The target is the ATP-dependent Clp protease adapter ClpS from Mycoplana.

Target sequence: MSNKDTAVSPKAAAKLQRPRLYKVILINDDYTPREFVILVLRAVFRMSEDAGYRVMMTAHKMGTCVVVVCARDIAETKATEAVDLAKEAGFPLLFTTEPEG

Starting nanobody, numbered sequentially along the chain: QVQLVESGGGLVQAGGSLRLSCAASGFTISGAASWWYRQAPGKEREWVAAISRSSSRTWYADSVKGRFTISRDNAKNTVYLQMNSLKPEDTAVYYCNVRRETSSGRFEAYWGQGTQVTVSA

Here is the predicted structure of the unmutated complex.
Amino acid sequence: MSNKDTAVSPKAAAKLQRPRLYKVILINDDYTPREFVILVLRAVFRMSEDAGYRVMMTAHKMGTCVVVVCARDIAETKATEAVDLAKEAGFPLLFTTEPEG
Amino acid sequence: QVQLVESGGGLVQAGGSLRLSCAASGFTISGAASWWYRQAPGKEREWVAAISRSSSRTWYADSVKGRFTISRDNAKNTVYLQMNSLKPEDTAVYYCNVRRETSSGRFEAYWGQGTQVTVSA
């Protein structure tokens, strides 16, 4: 029987001491203009034009692309901001979040 | 029945100006995102300018930024594209595209028939 007062398993210790990071993931769609996807990436995620182009092209080719890995609240806020910006432009461009690892 | 009718195209000398109009009927453009696209012969259609459904934001392709201005008059149910400092490279058929949310996260796109803009050297 493990000793809960003085020893913690490596998995339990890691879980308690390391907050989980979250990925923001761009999902490809066939409706949003490529240049506008780059504009969203620059406006919301502060990417350079070159970095935005690579993310957009990766999502186009592979179906998805990780945009950033950060704290959960930041990831969720930025994903929501990006989706809302695309809706203002009339597109269903999707950014999702999921735990890293 | 939704219709979009573009007007205001024509022949103009380089350096000149034109104002395109896109008049909508069968729905209200207030609350819909509006876009201008263009297509030159033998080239793919490209976006030019957009105004958000709230009118709080506008976007421009790099090739036209600083020269073109999109606007919307909700009372006239019309979207405009003011084109200044026109170049021969701007020669194209210009299309109005209006996008309306039909359910959460779903959009319908409506297109006009286009209006020709020809810029002579």

Every structure and binding outcome described here was computed, and none was measured.

The first candidate, S54F in CDR2, was predicted to impair binding severely. Ser54 had hydrogen-bonded to the target's Glu88 through both side chain and backbone. Phenylalanine, which has no hydroxyl, made no steady contact, and the binder's Arg53 lost its salt bridge to Glu88. This acidic spot probably suited a small polar partner better.

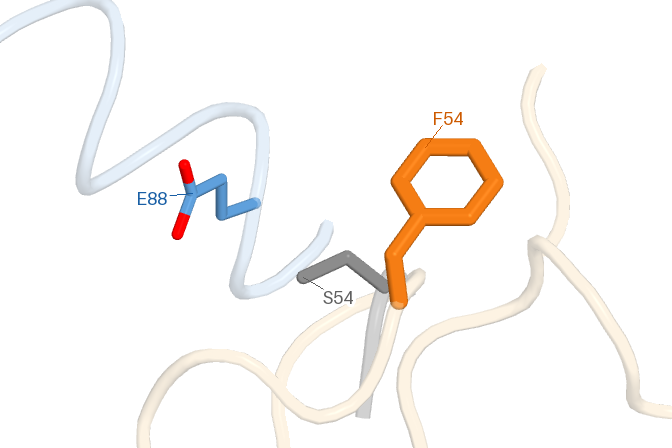
S54F beside the target's Glu88, with the old side chain gray, the new one orange and target residues blue. Only one of the repeated predictions is pictured each time, with dashes for its possible hydrogen bonds; only those that persist from model to model count as bonds in the text.

S52P/R57P/F107Y was expected to hurt greatly. In CDR2, Pro52 still lay against the target's Glu88, but Pro57 lost the arginine's contact with Leu85. In CDR3, Tyr107 gained a hydrogen bond to the backbone of the target's Phe91 and gave up Lys87. Two prolines may have strained CDR2, though no substitution was isolated.

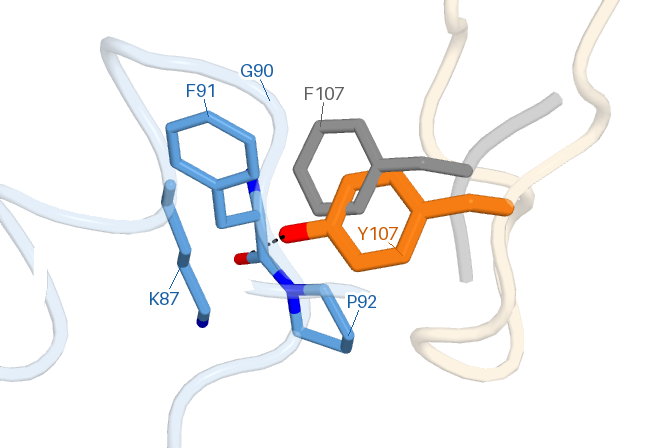
F107Y with the target's Lys87, Gly90, Phe91 and Pro92.

With W35F in CDR1, predicted affinity decreased sharply. Trp35 had rested against the target's Pro33, Phe36 and Phe91 and hydrogen-bonded to the backbone of Ala89. Phenylalanine, smaller and lacking the indole NH, kept only Phe36, and the binder shifted on the target. Both the ring's size and its donor probably mattered.

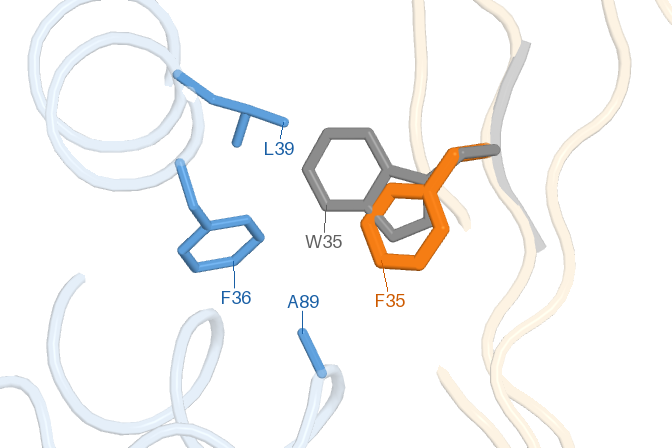
W35F near the target's Phe36, Leu39 and Ala89, with the old binder laid onto the new pose.

S52A/R53Q/R99P was predicted to improve binding and became the best design so far. Ala52 kept the contact with the target's Glu88, whereas Gln53 only grazed it, and the binder's Arg57 now lay against it and supplied a salt bridge. In CDR3, Pro99 stayed on the target's Gly90 but lost the arginine's hydrogen bond there and its contact with Phe91. The binder's Trp35 traded Pro33 and Phe36 for Gly90, while its framework Trp47 reached Phe36. Proline may have stiffened the loop usefully, but the gain belonged to the three substitutions together.

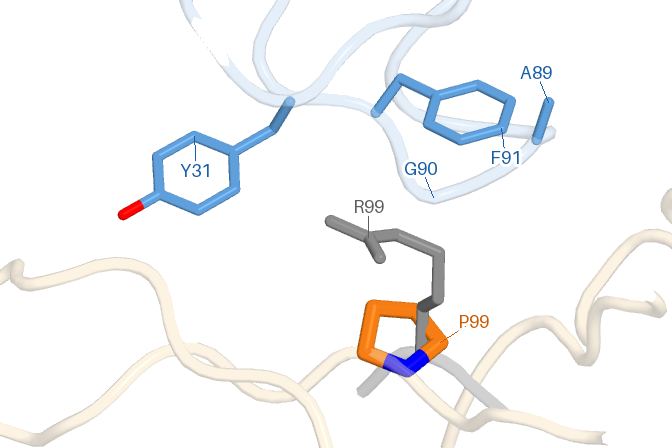
R99P with the target's Tyr31, Ala89, Gly90 and Phe91.

On this new background, the predicted effect of S56R/P99G/E101I was strongly negative. No reliable binding arrangement emerged. Ser56 had only brushed the target's Glu88 and Glu101 had no steady partner, so Pro99, on the target's Gly90, was the only firm contact altered. Glycine might have loosened CDR3.

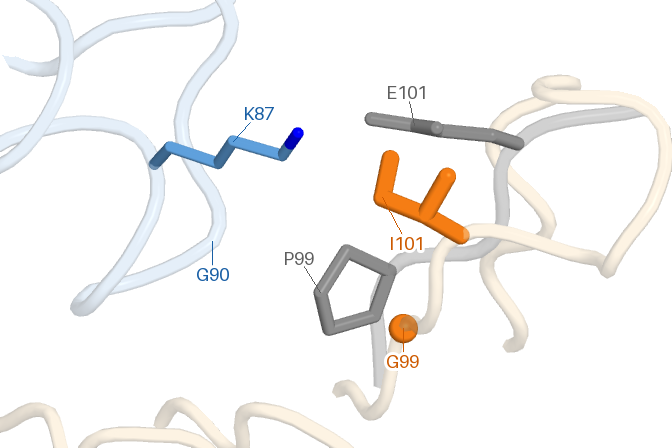
E101I and P99G near the target's Lys87 and Gly90, with the variant laid onto the earlier design's pose.

A52G/S56R/F107Y was predicted to destabilize the complex considerably. Gly52 and Arg56 made only glancing contact with the target's Glu88, and the binder's Arg57 lost its salt bridge. Tyr107 hydrogen-bonded to the backbone of the target's Gly90 but left Tyr31. New hydrogen bonds between the binder's Gln53 and Glu88 apparently did not compensate.

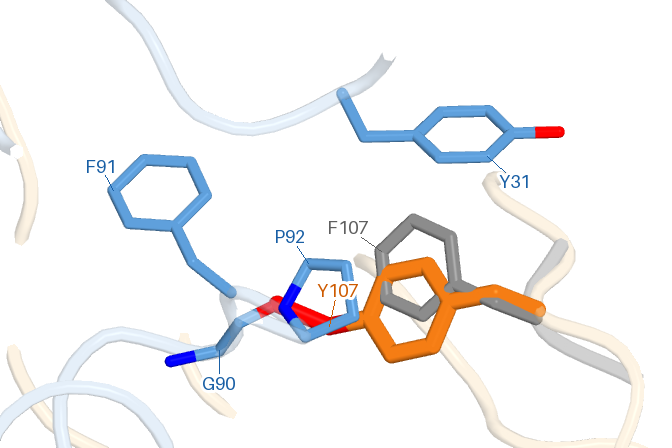
F107Y with the target's Tyr31, Gly90, Phe91 and Pro92.

Predicted affinity fell steeply with W35I/W59I/F107K, and the binder could not be placed with confidence. Three aromatic side chains went at once, including Trp59 in CDR2, which had spanned the target's Phe36, Leu39, Leu85, Glu88 and Ala89. Isoleucine and lysine probably could not cover the largely nonpolar surface that the rings had buried.

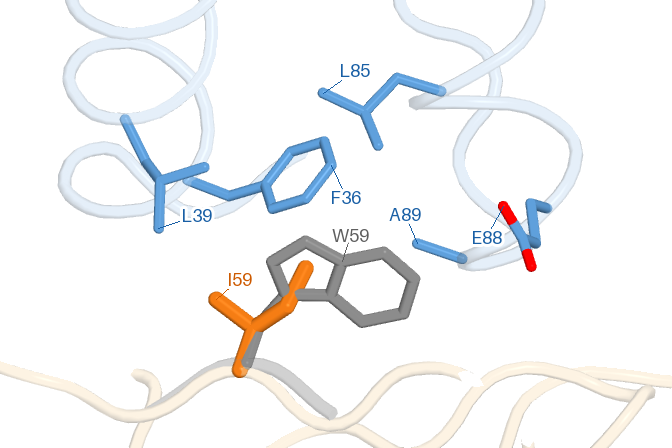
W59I with the target's Phe36, Leu39, Leu85, Glu88 and Ala89.

A33G/A50P/P99Q was expected to hurt badly, leaving no dependable model of the complex. Ala33 in CDR1 had sat against the target's Ala89, Ala50 in CDR2 had skimmed it, and Pro99 had met Gly90. Each substitution changed backbone flexibility, which may have disturbed this close fit.

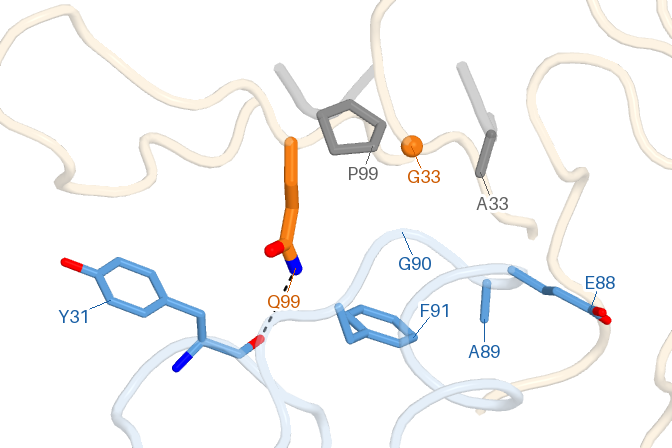
P99Q and A33G with the target's Tyr31, Glu88, Ala89, Gly90 and Phe91.

W59Y alone was predicted to impair binding greatly, and no clear binding mode remained. Tyrosine is aromatic, but its single ring and polar tip probably could not replace an indole stretching from the target's Phe36 and Leu39 to Leu85 and Ala89.

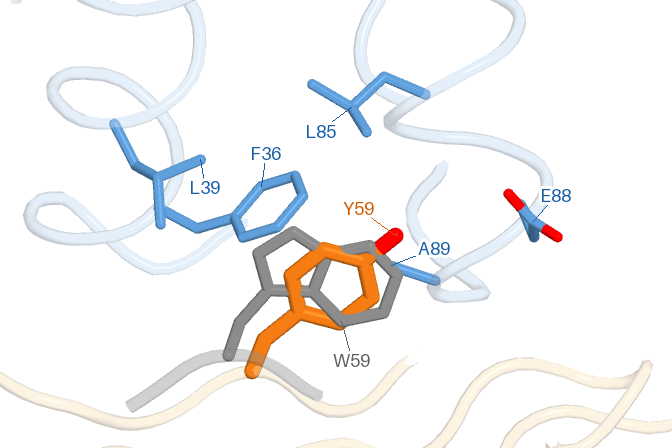
W59Y with the target's Phe36, Leu39, Leu85, Glu88 and Ala89.

W35F, now made in the triple-substituted design, had a strongly negative predicted effect. This time the binder's placement became uncertain altogether. Trp35 had been covering the target's Gly90 and Phe91 while still hydrogen-bonding to the Ala89 backbone. That bond was common to both backgrounds, supporting a role for the indole NH.

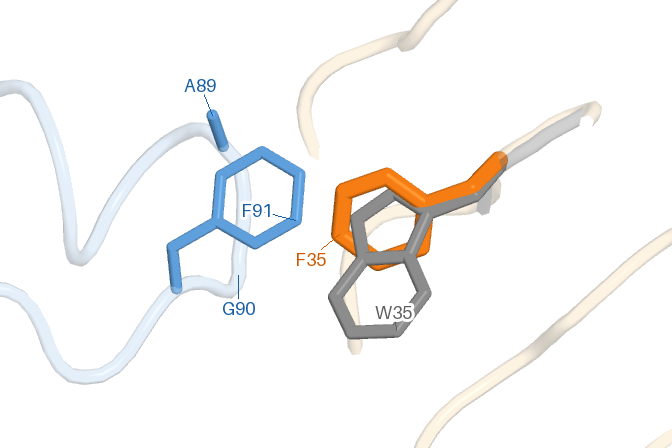
W35F near the target's Ala89, Gly90 and Phe91, with the variant laid onto the earlier design's pose.

The candidate A52M was predicted to destabilize the complex severely, and gave no trustworthy pose. Ala52 had fitted against the target's Glu88, as serine had before it. Methionine was probably too long for that space.

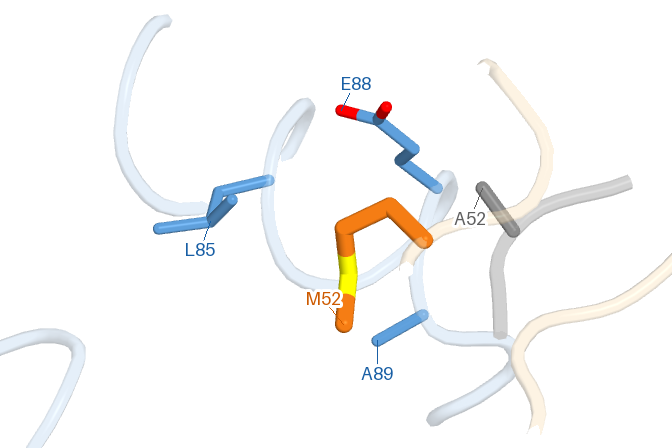
A52M with the target's Leu85, Glu88 and Ala89.

For A33M, predicted affinity decreased greatly, with no convincing placement on the target. The methyl group of Ala33 had directly faced the target's Ala89, so a longer side chain plausibly held the two surfaces apart.

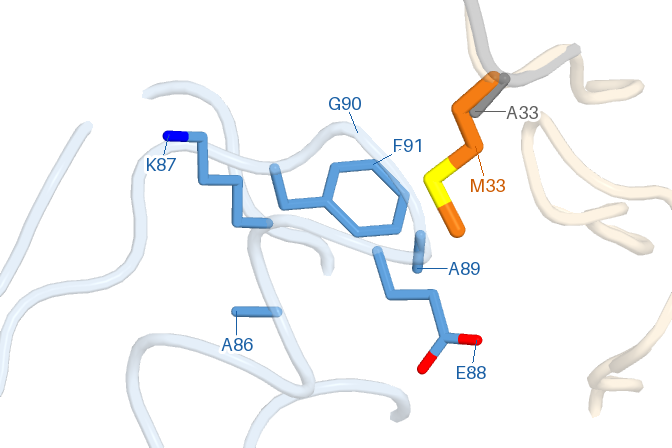
A33M beside the target's Ala86 through Phe91, with the variant laid onto the earlier design's pose.

A33G/W35I/R57G was expected to hurt substantially, and the modelled complex was unreliable. It removed the methyl facing the target's Ala89, the indole over Gly90 and Phe91, and the arginine paired with Glu88. Given the results for W35F, losing Trp35 might have been enough by itself.

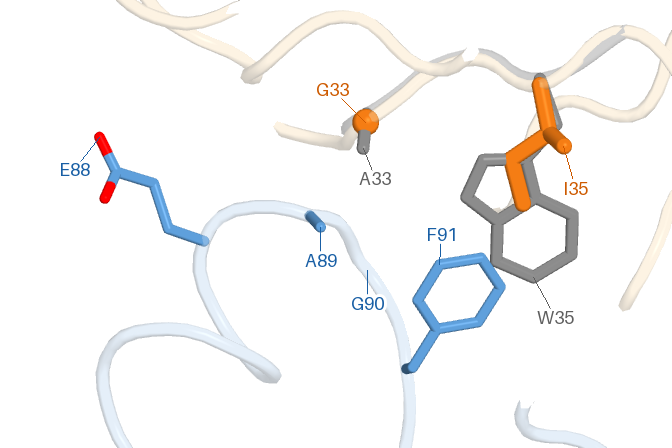
W35I and A33G near the target's Glu88, Ala89, Gly90 and Phe91, with the variant laid onto the earlier design's pose.

R100E in CDR3 was predicted to stabilize the complex and was carried forward in the best design so far. Neither arginine nor glutamate touched the target steadily, so the contacts did not explain the gain. The charge reversal may have acted indirectly, through the shape of the loop.

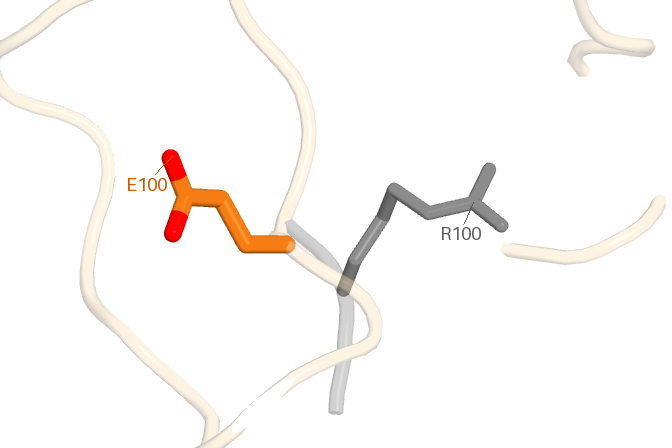
R100E, with no target residue close enough to be drawn.

Q53S/R57H/R106Q was predicted to impair binding. Ser53 grazed the target's Glu88 much as glutamine had, and Gln106 in CDR3 lost a faint contact with Tyr31. The clearest change was that His57, shorter than arginine and mostly uncharged, formed no salt bridge with Glu88, a plausible but unisolated cause.

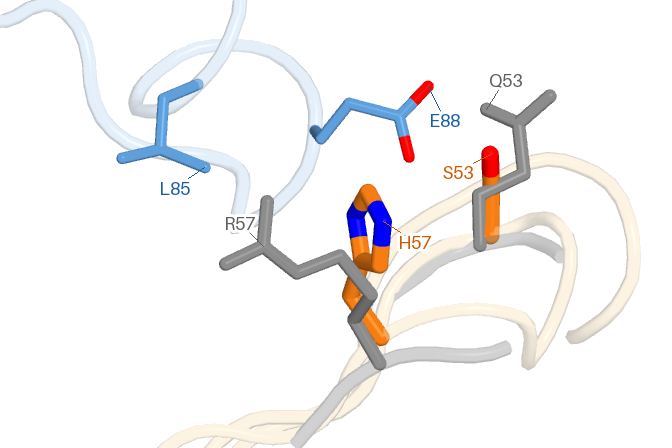
R57H and Q53S with the target's Leu85 and Glu88.

The predicted effect of S56D/P99R/T102L was negative. Arg99 regained its original contacts with the target's Gly90 and Phe91, and the binder's Trp35 returned to Pro33 and Phe36. However, the binder's Arg57 lost its salt bridge and its Phe107 left Tyr31. Neither Asp56 nor Leu102 made steady contact, though the aspartate's charge may have drawn Arg57 away from the target's Glu88.

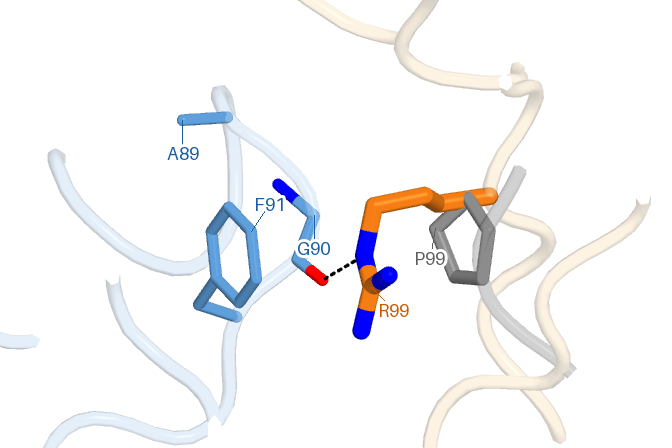
P99R with the target's Ala89, Gly90 and Phe91.

The best design overall carried S52A/R53Q/R99P/R100E. It had a confidently modelled interface and was predicted to bind far better than the starting nanobody.

Final sequence: QVQLVESGGGLVQAGGSLRLSCAASGFTISGAASWWYRQAPGKEREWVAAIAQSSSRTWYADSVKGRFTISRDNAKNTVYLQMNSLKPEDTAVYYCNVPEETSSGRFEAYWGQGTQVTVSA

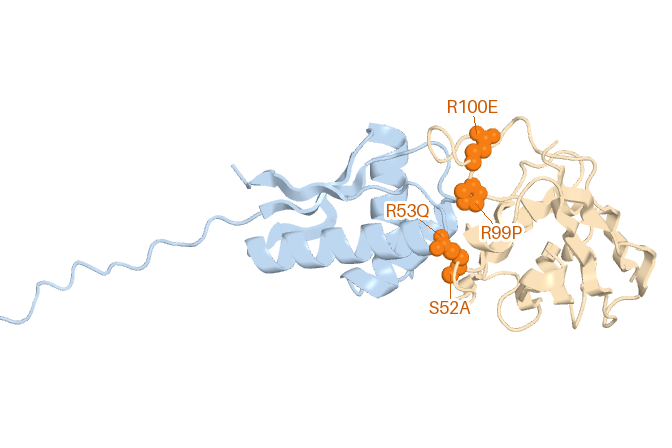
The whole final complex, with the target pale blue, the binder pale orange and side chains that differ from the start as orange spheres.

The predictions favored a binder that covered the target's nonpolar surface with tryptophans. Trp35 hydrogen-bonded to the backbone of the target's Ala89 and lay over Gly90 and Phe91, while Trp59 spanned Phe36, Leu85, Glu88 and Ala89. Even other aromatics fared poorly at these two positions. Trp47, never varied, covered the target's Pro33, Glu35, Phe36 and Leu39.

Around this core, the models favored small side chains at binder positions 33 and 52, facing the target's Ala89 and Glu88, and Arg57 as the charged partner of Glu88. In CDR3 they favored Glu100, for reasons unclear, along with Pro99 against the target's Gly90 and Phe107 against Tyr31, although positions 57, 99 and 107 were only changed in combinations. The predictions argued against shrinking Trp35 or Trp59, adding bulk at binder positions 33, 52 or 54, and giving up the salt bridge to Glu88 without a replacement.